Tuning a nanobody against a CBS domain protein

The target was a CBS domain-containing protein from Synergistales: MDIVAQDLMQKDLTVLLKDDLVIDAVKMFYIHKVTGVPVIEGDWHLVGFISESDILKATLPTYLEAITSSAFLSKEGELIFFDKIHDIGLKRVEEFMTKEVIYVDPTTSLISVVDLMMRKRVKRLPVVENGRFVGMIDRCAFCEFLMERGVLSE

The starting nanobody was: QVQLVESGGGLVQTGDSLRLSCAASGRTFDLYTVGWFRQAPGKERELVAAIRPSGGSTYYADFAKGRFTISRDNAKNMLYLRMSSLKPEDTAVYYCAASEGGRLLGSPDDVDYWGQGTQVTVSS

Co-folded model of the target and the binder:
């Protein structure tokens, strides 16, 4: 069976530039119902991946701030939290993105893709060809493939 | 659903400046990546410039860098393209374009909504 990453990937390329504002990343998560988006620079070179978790971690207090201030869990803490989200929203995506991105090339076999997604616990896997971001594989694509080729659909 | 109407095209001379406008109708303009494409006779549509929903990030095709400036006014649902140092090779139909959310508008396939286009002709 010669199914490879290119056969599974989405060509509808939702991406951020490293200089994009975090608020635009949040808008993408909201509109597309995704938890993370690849970050590129220049001529489609993949340089990072930004997720809801990356942004939320930046807004939460440090451990020390949490244990020394019960105000965080109060209404006043909510106002501080929302002010911090607003400030972070004006900053650039590259400040918060994960720079060590797990990816595959277009010729990577289906089984290798599945193995990597399971072992690394990634939900969305970028496909990169010659340093260029060319596609995205979601776990849904694998599940759809199994349904079309599995016992339930055949 | 959004409708896009371009204006500001016309005939100008090499070296002139021109400002294109695009009026958007619809409720969620401030959630769209919007931009300008152009199509010269016999060529495919190509990106000129795009701007993110917040207006904080812009990107330009190589031929537009340093000469063109994209901007948006979300309160008025307007998109603008200021073109300076125009050359005959900038002659094309210019299209306002929008994508819901996250696509970069790198190709025509990324566009969800098109305007009707406005002609820009740059004479020698």
């Amino acid at each position: 069976m010669d199914i490879v990453a290119q056969d599974l990937m989405q060509k509808d390329l939702t991406v951020l530039l490293k200089d994009d504002l975090v608020i635009d990343a949040v808008k993408m998560f909201y509109i597309h119902k995704v938890t993370g988006v690849p970050v590129i620079e220049g001529d489609w070179h993949l340089v990072g991946f930004i997720s809801e978790s990356d942004i939320l971690k930046a807004t939460l207090p440090t451990y020390l701030e949490a244990i020394t201030s019960s105000a965080f869990l109060s209404k006043e803490g909510e106002l501080i939290f929302f002010d911090k989200i607003h400030d972070i929203g004006l900053k650039r995506v590259e400040e918060f993105m994960t720079k060590e991105v797990i990816y595959v090339d277009p010729t990577t076999s289906l089984i290798s893709v599945v193995d990597l997604m399971m072992r690394k616990r990634v939900k969305r896997l970028p496909v990169v060809e010659n340093g260029r971001f060319v596609g995205m594989i979601d776990r849904c694509a694998f599940c759809e493939f199994l349904m079309e080729r599995g016992v339930l659909s055949e | 659903q959004v409708q896009l109407v371009e204006s500001g095209g016309g005939l100008v001379q090499t070296g002139d400046s021109l400002r294109l406008s695009c009026a958007a109708s619809g409720r969620t303009f401030d959630l769209y990546t919007v931009g300008w494409f152009r199509q010269a006779p016999g060529k495919e549509r190509e990106l000129v410039a795009a701007i993110r929903p917040s207006g904080g990030s812009t990107y330009y095709a190589d031929f537009a860098k340093g000469r063109f400036t994209i901007s948006r006014d979300n309160a008025k649902n307007m998109l603008y393209l200021r073109m300076s140092s125009l050359k005959p090779e900038d002659t094309a139909v210019y299209y306002c374009a929008a994508s819901e959310g996250g696509r970069l508008l790198g190709s025509p396939d990324d566009v969800d909504y098109w305007g009707q286009g406005t002609q820009v002709t740059v004479s020698s």

The site combined a helical face (D24, K27, M28, Y30, I31, H32) with a loop running from L13 to L21. Target V15, L17 and W44 offered a hydrophobic patch, and D19, D20 and D24 an acidic one. The binder's CDR1 met the helix, CDR2 the acidic patch and CDR3 the hydrophobic patch. Residues are numbered sequentially along each chain, without an antibody scheme. All structures and binding effects were computed rather than measured, and may be mistaken.

Each round mutated the template, the best binder so far. In round 1, the L31→F/Y59→H variant was predicted to bind better and became the template. Binder F31 kept leucine's packing against target K27 and I31 and also reached Y30, while binder H59 gave up tyrosine's contact with target L17. The larger ring at 31 plausibly covered the helix better, but neither mutation was tested alone, and several hydrogen bonds changed too.

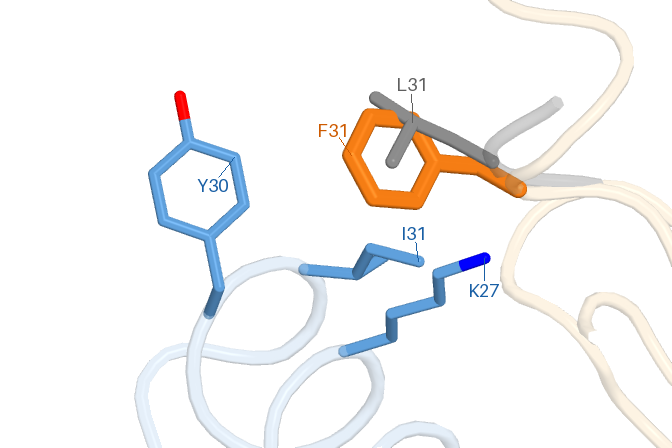
L31→F is shown with the old side chain gray, the new one orange, and target K27, Y30 and I31 blue. In every panel, a dashed line is a polar contact in that particular model; the description keeps to bonds found in a majority of the models.

Owing to P53→H in round 2, the modelled complex weakened sharply. Proline had only grazed target D24 and K27, and the variant could not be placed reliably. Histidine may have fitted poorly or altered the CDR2 turn.

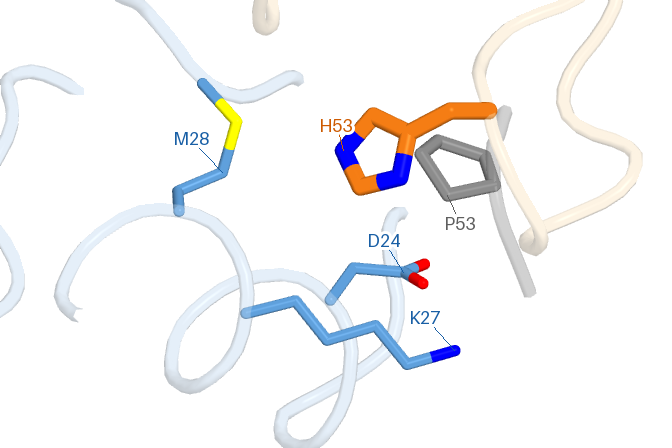
P53→H is shown with target D24, K27 and M28.

With G56→E in round 3, the binder was predicted to hold the target less firmly. Glycine's backbone had hydrogen-bonded to target R92, whereas the variant's binding geometry was uncertain. An extra negative charge may have been unwelcome near the acidic patch.

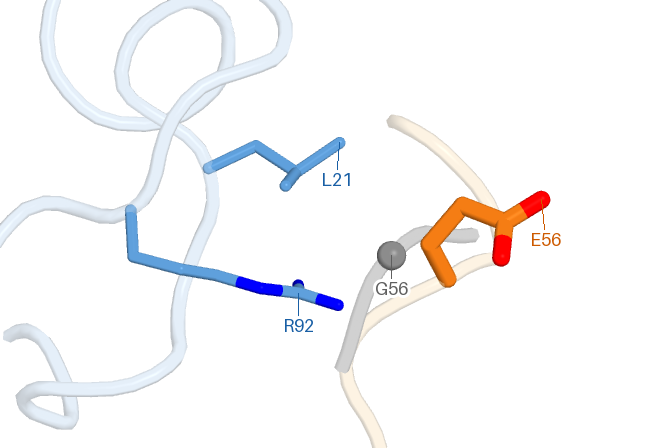
G56→E appears beside target L21 and R92.

In round 4, the D30→E variant bound better in the prediction and became the template. Binder E30 kept the backbone hydrogen bond to target K27 and added a salt bridge to it. Glutamate's extra methylene probably brought the carboxylate within reach of the lysine.

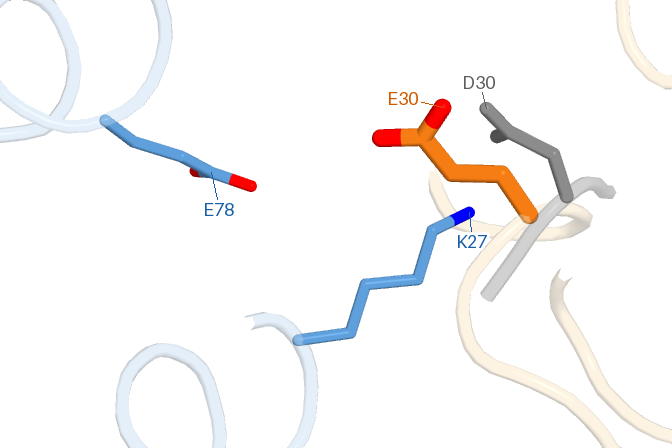
D30→E is drawn with target K27 and E78.

Owing to E30→S/G56→A in round 5, the computed complex weakened greatly. Serine kept the backbone bond to target K27 but lost the salt bridge. Alanine exchanged glycine's bond to target R92 for packing on L21. New contacts elsewhere in CDR2 apparently did not compensate.

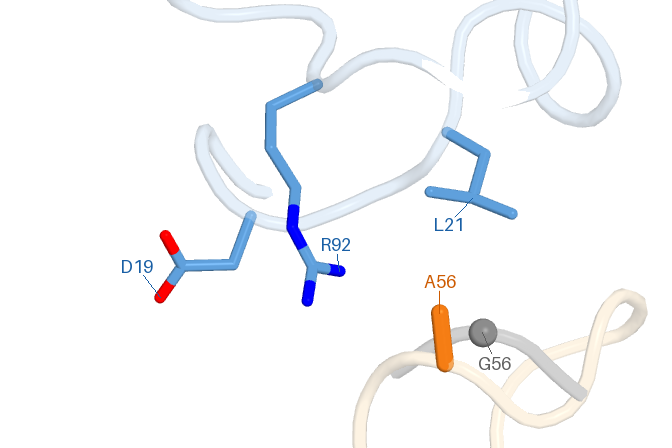
G56→A is shown with target D19, L21 and R92.

With L104→M in round 6, the predicted hold was far weaker. This CDR3 leucine had rested against target V15, L17 and W44, and the variant had no dependable placement. The patch seemed to prefer leucine's branched shape to a longer, more flexible chain, even a hydrophobic one.

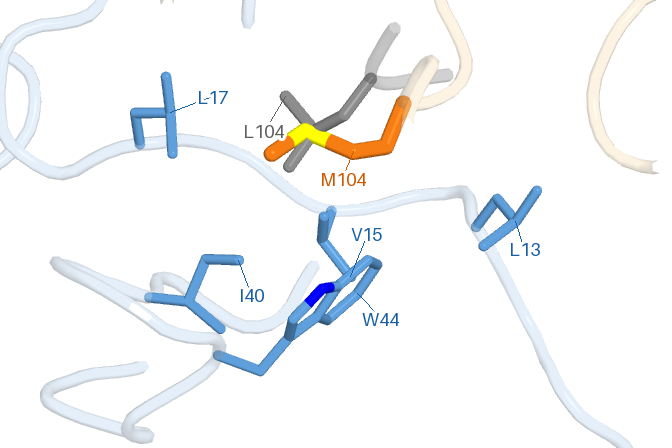
L104→M appears among target L13, V15, L17, I40 and W44.

In round 7, the G102→S/R103→T variant was predicted to bind far worse. Serine pressed against target M28, which glycine had only brushed, but threonine replaced arginine's salt bridge to target D12 with a faint touch on L13. Binder G56 also lost its bond to target R92. These polar losses may have outweighed the gains.

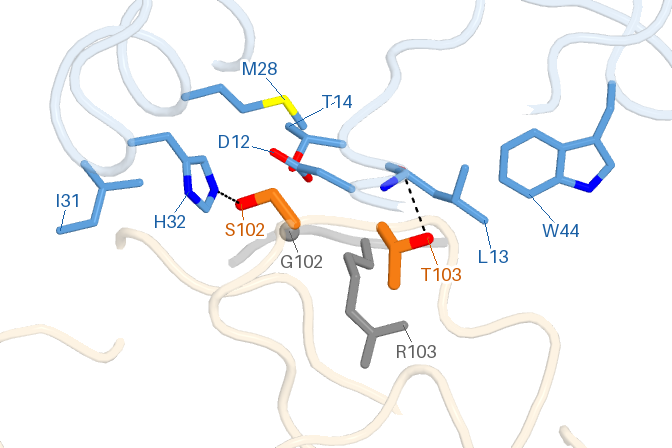
G102→S and R103→T are shown with target residues including D12, L13 and M28.

Owing to E30→I/T33→S/G56→D/H59→Y in round 8, the modelled complex became much weaker. Isoleucine could not preserve the salt bridge to target K27, and binder position 56 again received an acid. Binder T33 and H59 had made no lasting contacts. With no trustworthy structure, the loss could not be assigned to one mutation.

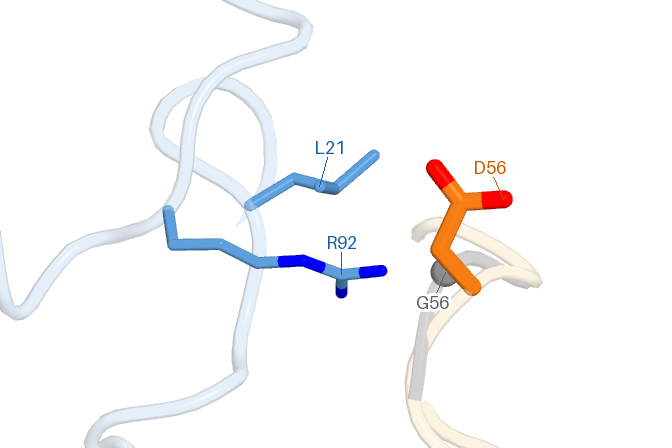
G56→D is laid onto the template's pose beside target L21 and R92.

With E30→S alone in round 9, the binder was expected to hold less firmly. The backbone bond to target K27 survived while the salt bridge vanished, supporting the value of that charge pair. The loss was smaller than in round 5, suggesting that G56→A had added a cost there.

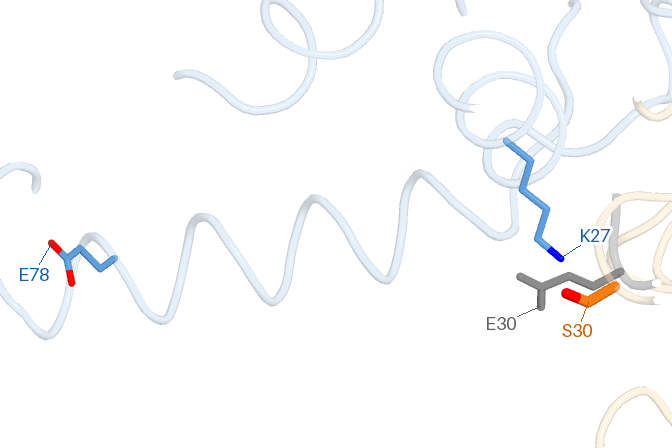
E30→S is drawn with target K27 and E78.

In round 10, the S54→K variant bound far worse in the prediction. Serine had hydrogen-bonded to target D24 through both backbone and side chain, and the variant found no convincing position. Although lysine's charge complemented the acidic patch, its long chain probably could not reproduce that close fit.

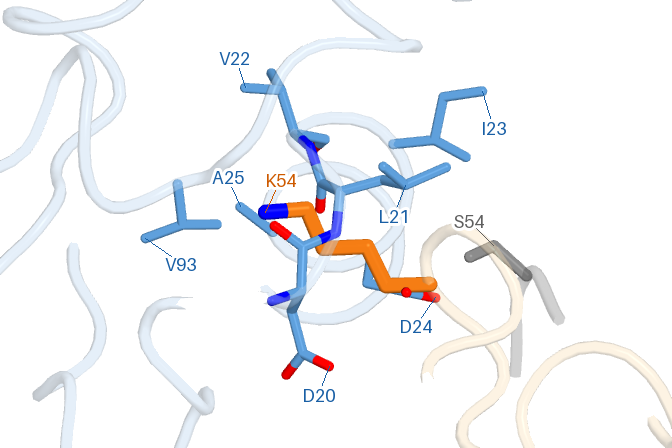
S54→K is laid onto the template's pose among target residues including D20, L21 and D24.

Owing to S54→Y/G56→L/R103→L/L104→I in round 11, the computed complex weakened severely. The replaced residues had engaged target D24, R92, D12 and the hydrophobic patch, respectively. The new arrangement was too uncertain to interpret, though crowding in CDR2 and lost polar bonds were plausible causes.

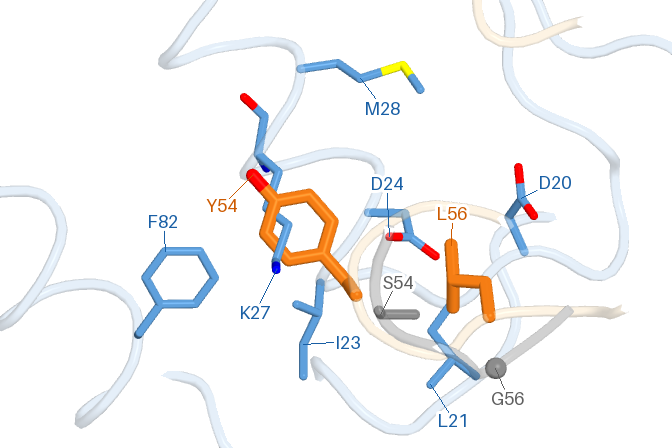
S54→Y and G56→L are overlaid on the template's pose near target L21, D24 and K27.

With E30→D/F31→Q/G102→R/R103→N in round 12, the modelled binder held far less firmly. It shifted on the target, and binder D30 and Q31 scarcely reached target K27 and I31. Binder R102 took over the salt bridge to target D12, and binder N103 settled against target V15 and W44, but binder L104 lost target V15 and L17. Keeping the charge pair apparently could not offset looser packing in two loops.

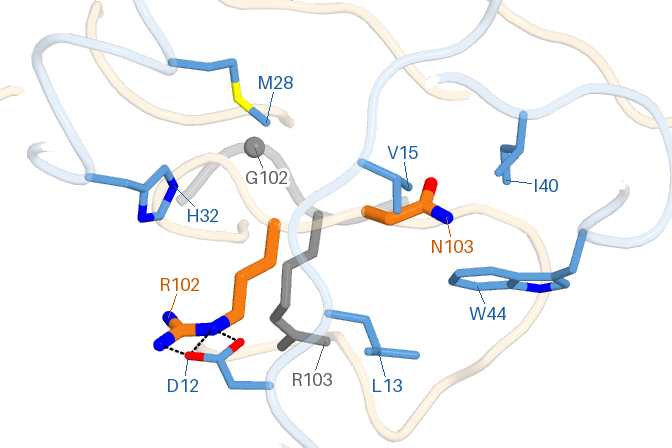
G102→R and R103→N appear with target residues including D12, V15 and W44.

In round 13, the E30→S/P53→L/H59→Y/G106→P variant was predicted to bind better and became the template. Serine again gave up the salt bridge to target K27, but binder L53 now packed against that lysine, and binder S54 hydrogen-bonded to it. The restored Y59 regained target L17, while binder position 106 still made no stable contact. Since E30→S alone had been unfavorable, the other mutations together presumably outweighed it.

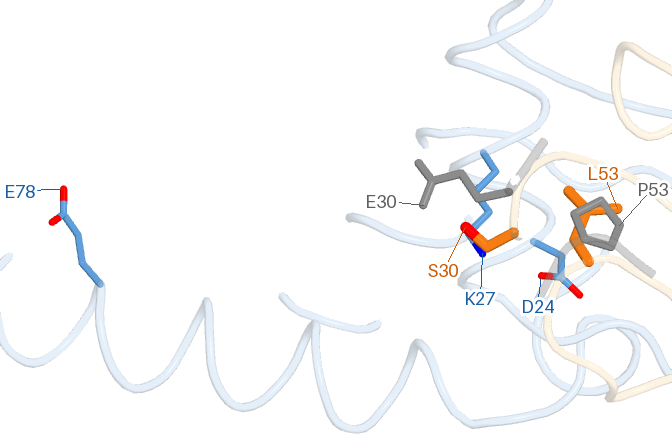
E30→S and P53→L are shown with target D24, K27 and E78.

Owing to G56→A/R103→H in round 14, the predicted complex strengthened, and both mutations were carried forward. In this template, binder R103 no longer had a steady partner, whereas histidine packed against target L13 and H32 and hydrogen-bonded to T14. Alanine again traded target R92 for L21, and binder S54 lost its bond to target K27. Histidine's contacts offered a plausible explanation, though alanine's share in this background was unknown.

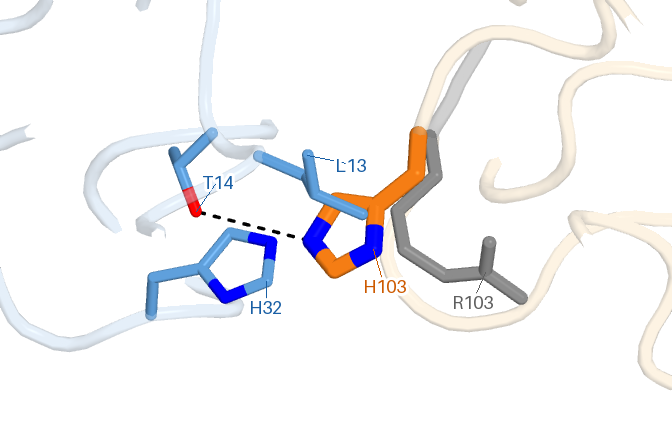
R103→H appears with target L13, T14 and H32.

With S57→E/G102→R in round 15, the binder was predicted to hold far less firmly. Serine had hydrogen-bonded to target D19 and D20, and glycine had lain lightly against target M28. No reliable complex emerged. Glutamate may have been repelled by the aspartates, but arginine's bulk could also have contributed.

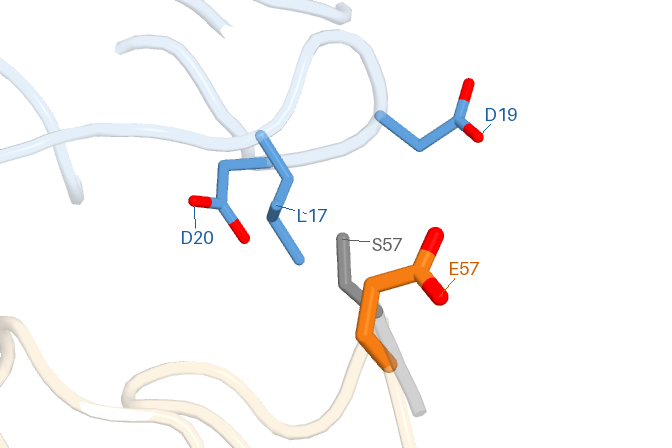
S57→E is drawn with target L17, D19 and D20.

The best design was therefore that of round 14, predicted to bind far better than the start, with a confidently modelled interface. It carried D30→S/L31→F/P53→L/G56→A/R103→H/G106→P.

Its sequence was: QVQLVESGGGLVQTGDSLRLSCAASGRTFSFYTVGWFRQAPGKERELVAAIRLSGASTYYADFAKGRFTISRDNAKNMLYLRMSSLKPEDTAVYYCAASEGGHLLPSPDDVDYWGQGTQVTVSS

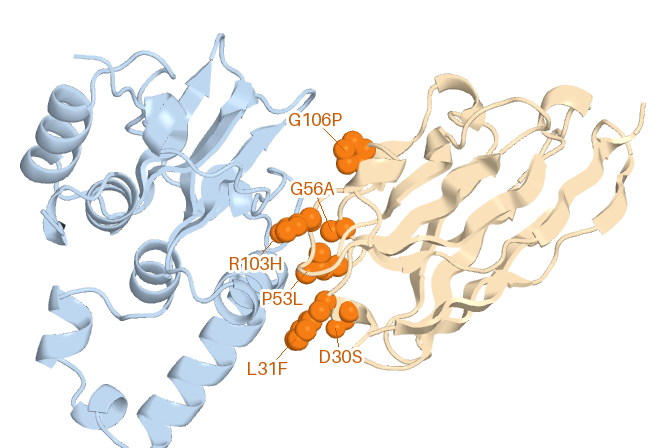
The final complex is shown with the target pale blue, the binder pale orange and the changed side chains as orange spheres.

Overall, the predictions favored a polar CDR2 core: binder R52 paired with target D20, and small serines at 54 and 57 bonded to the acidic patch. Around it, they favored hydrophobic packing, with binder F31 and L53 on the target helix, Y59 on target L17, and L104 on target V15, L17 and W44. Binder H103 and A56 were favored as a pair, and E30 helped through target K27 but was dispensable alongside other changes. They disfavored methionine at binder position 104, histidine at 53, lysine at 54 and glutamate at 56. Acid at 57 and replacements for G102 also looked best avoided, though these were tested only in combination.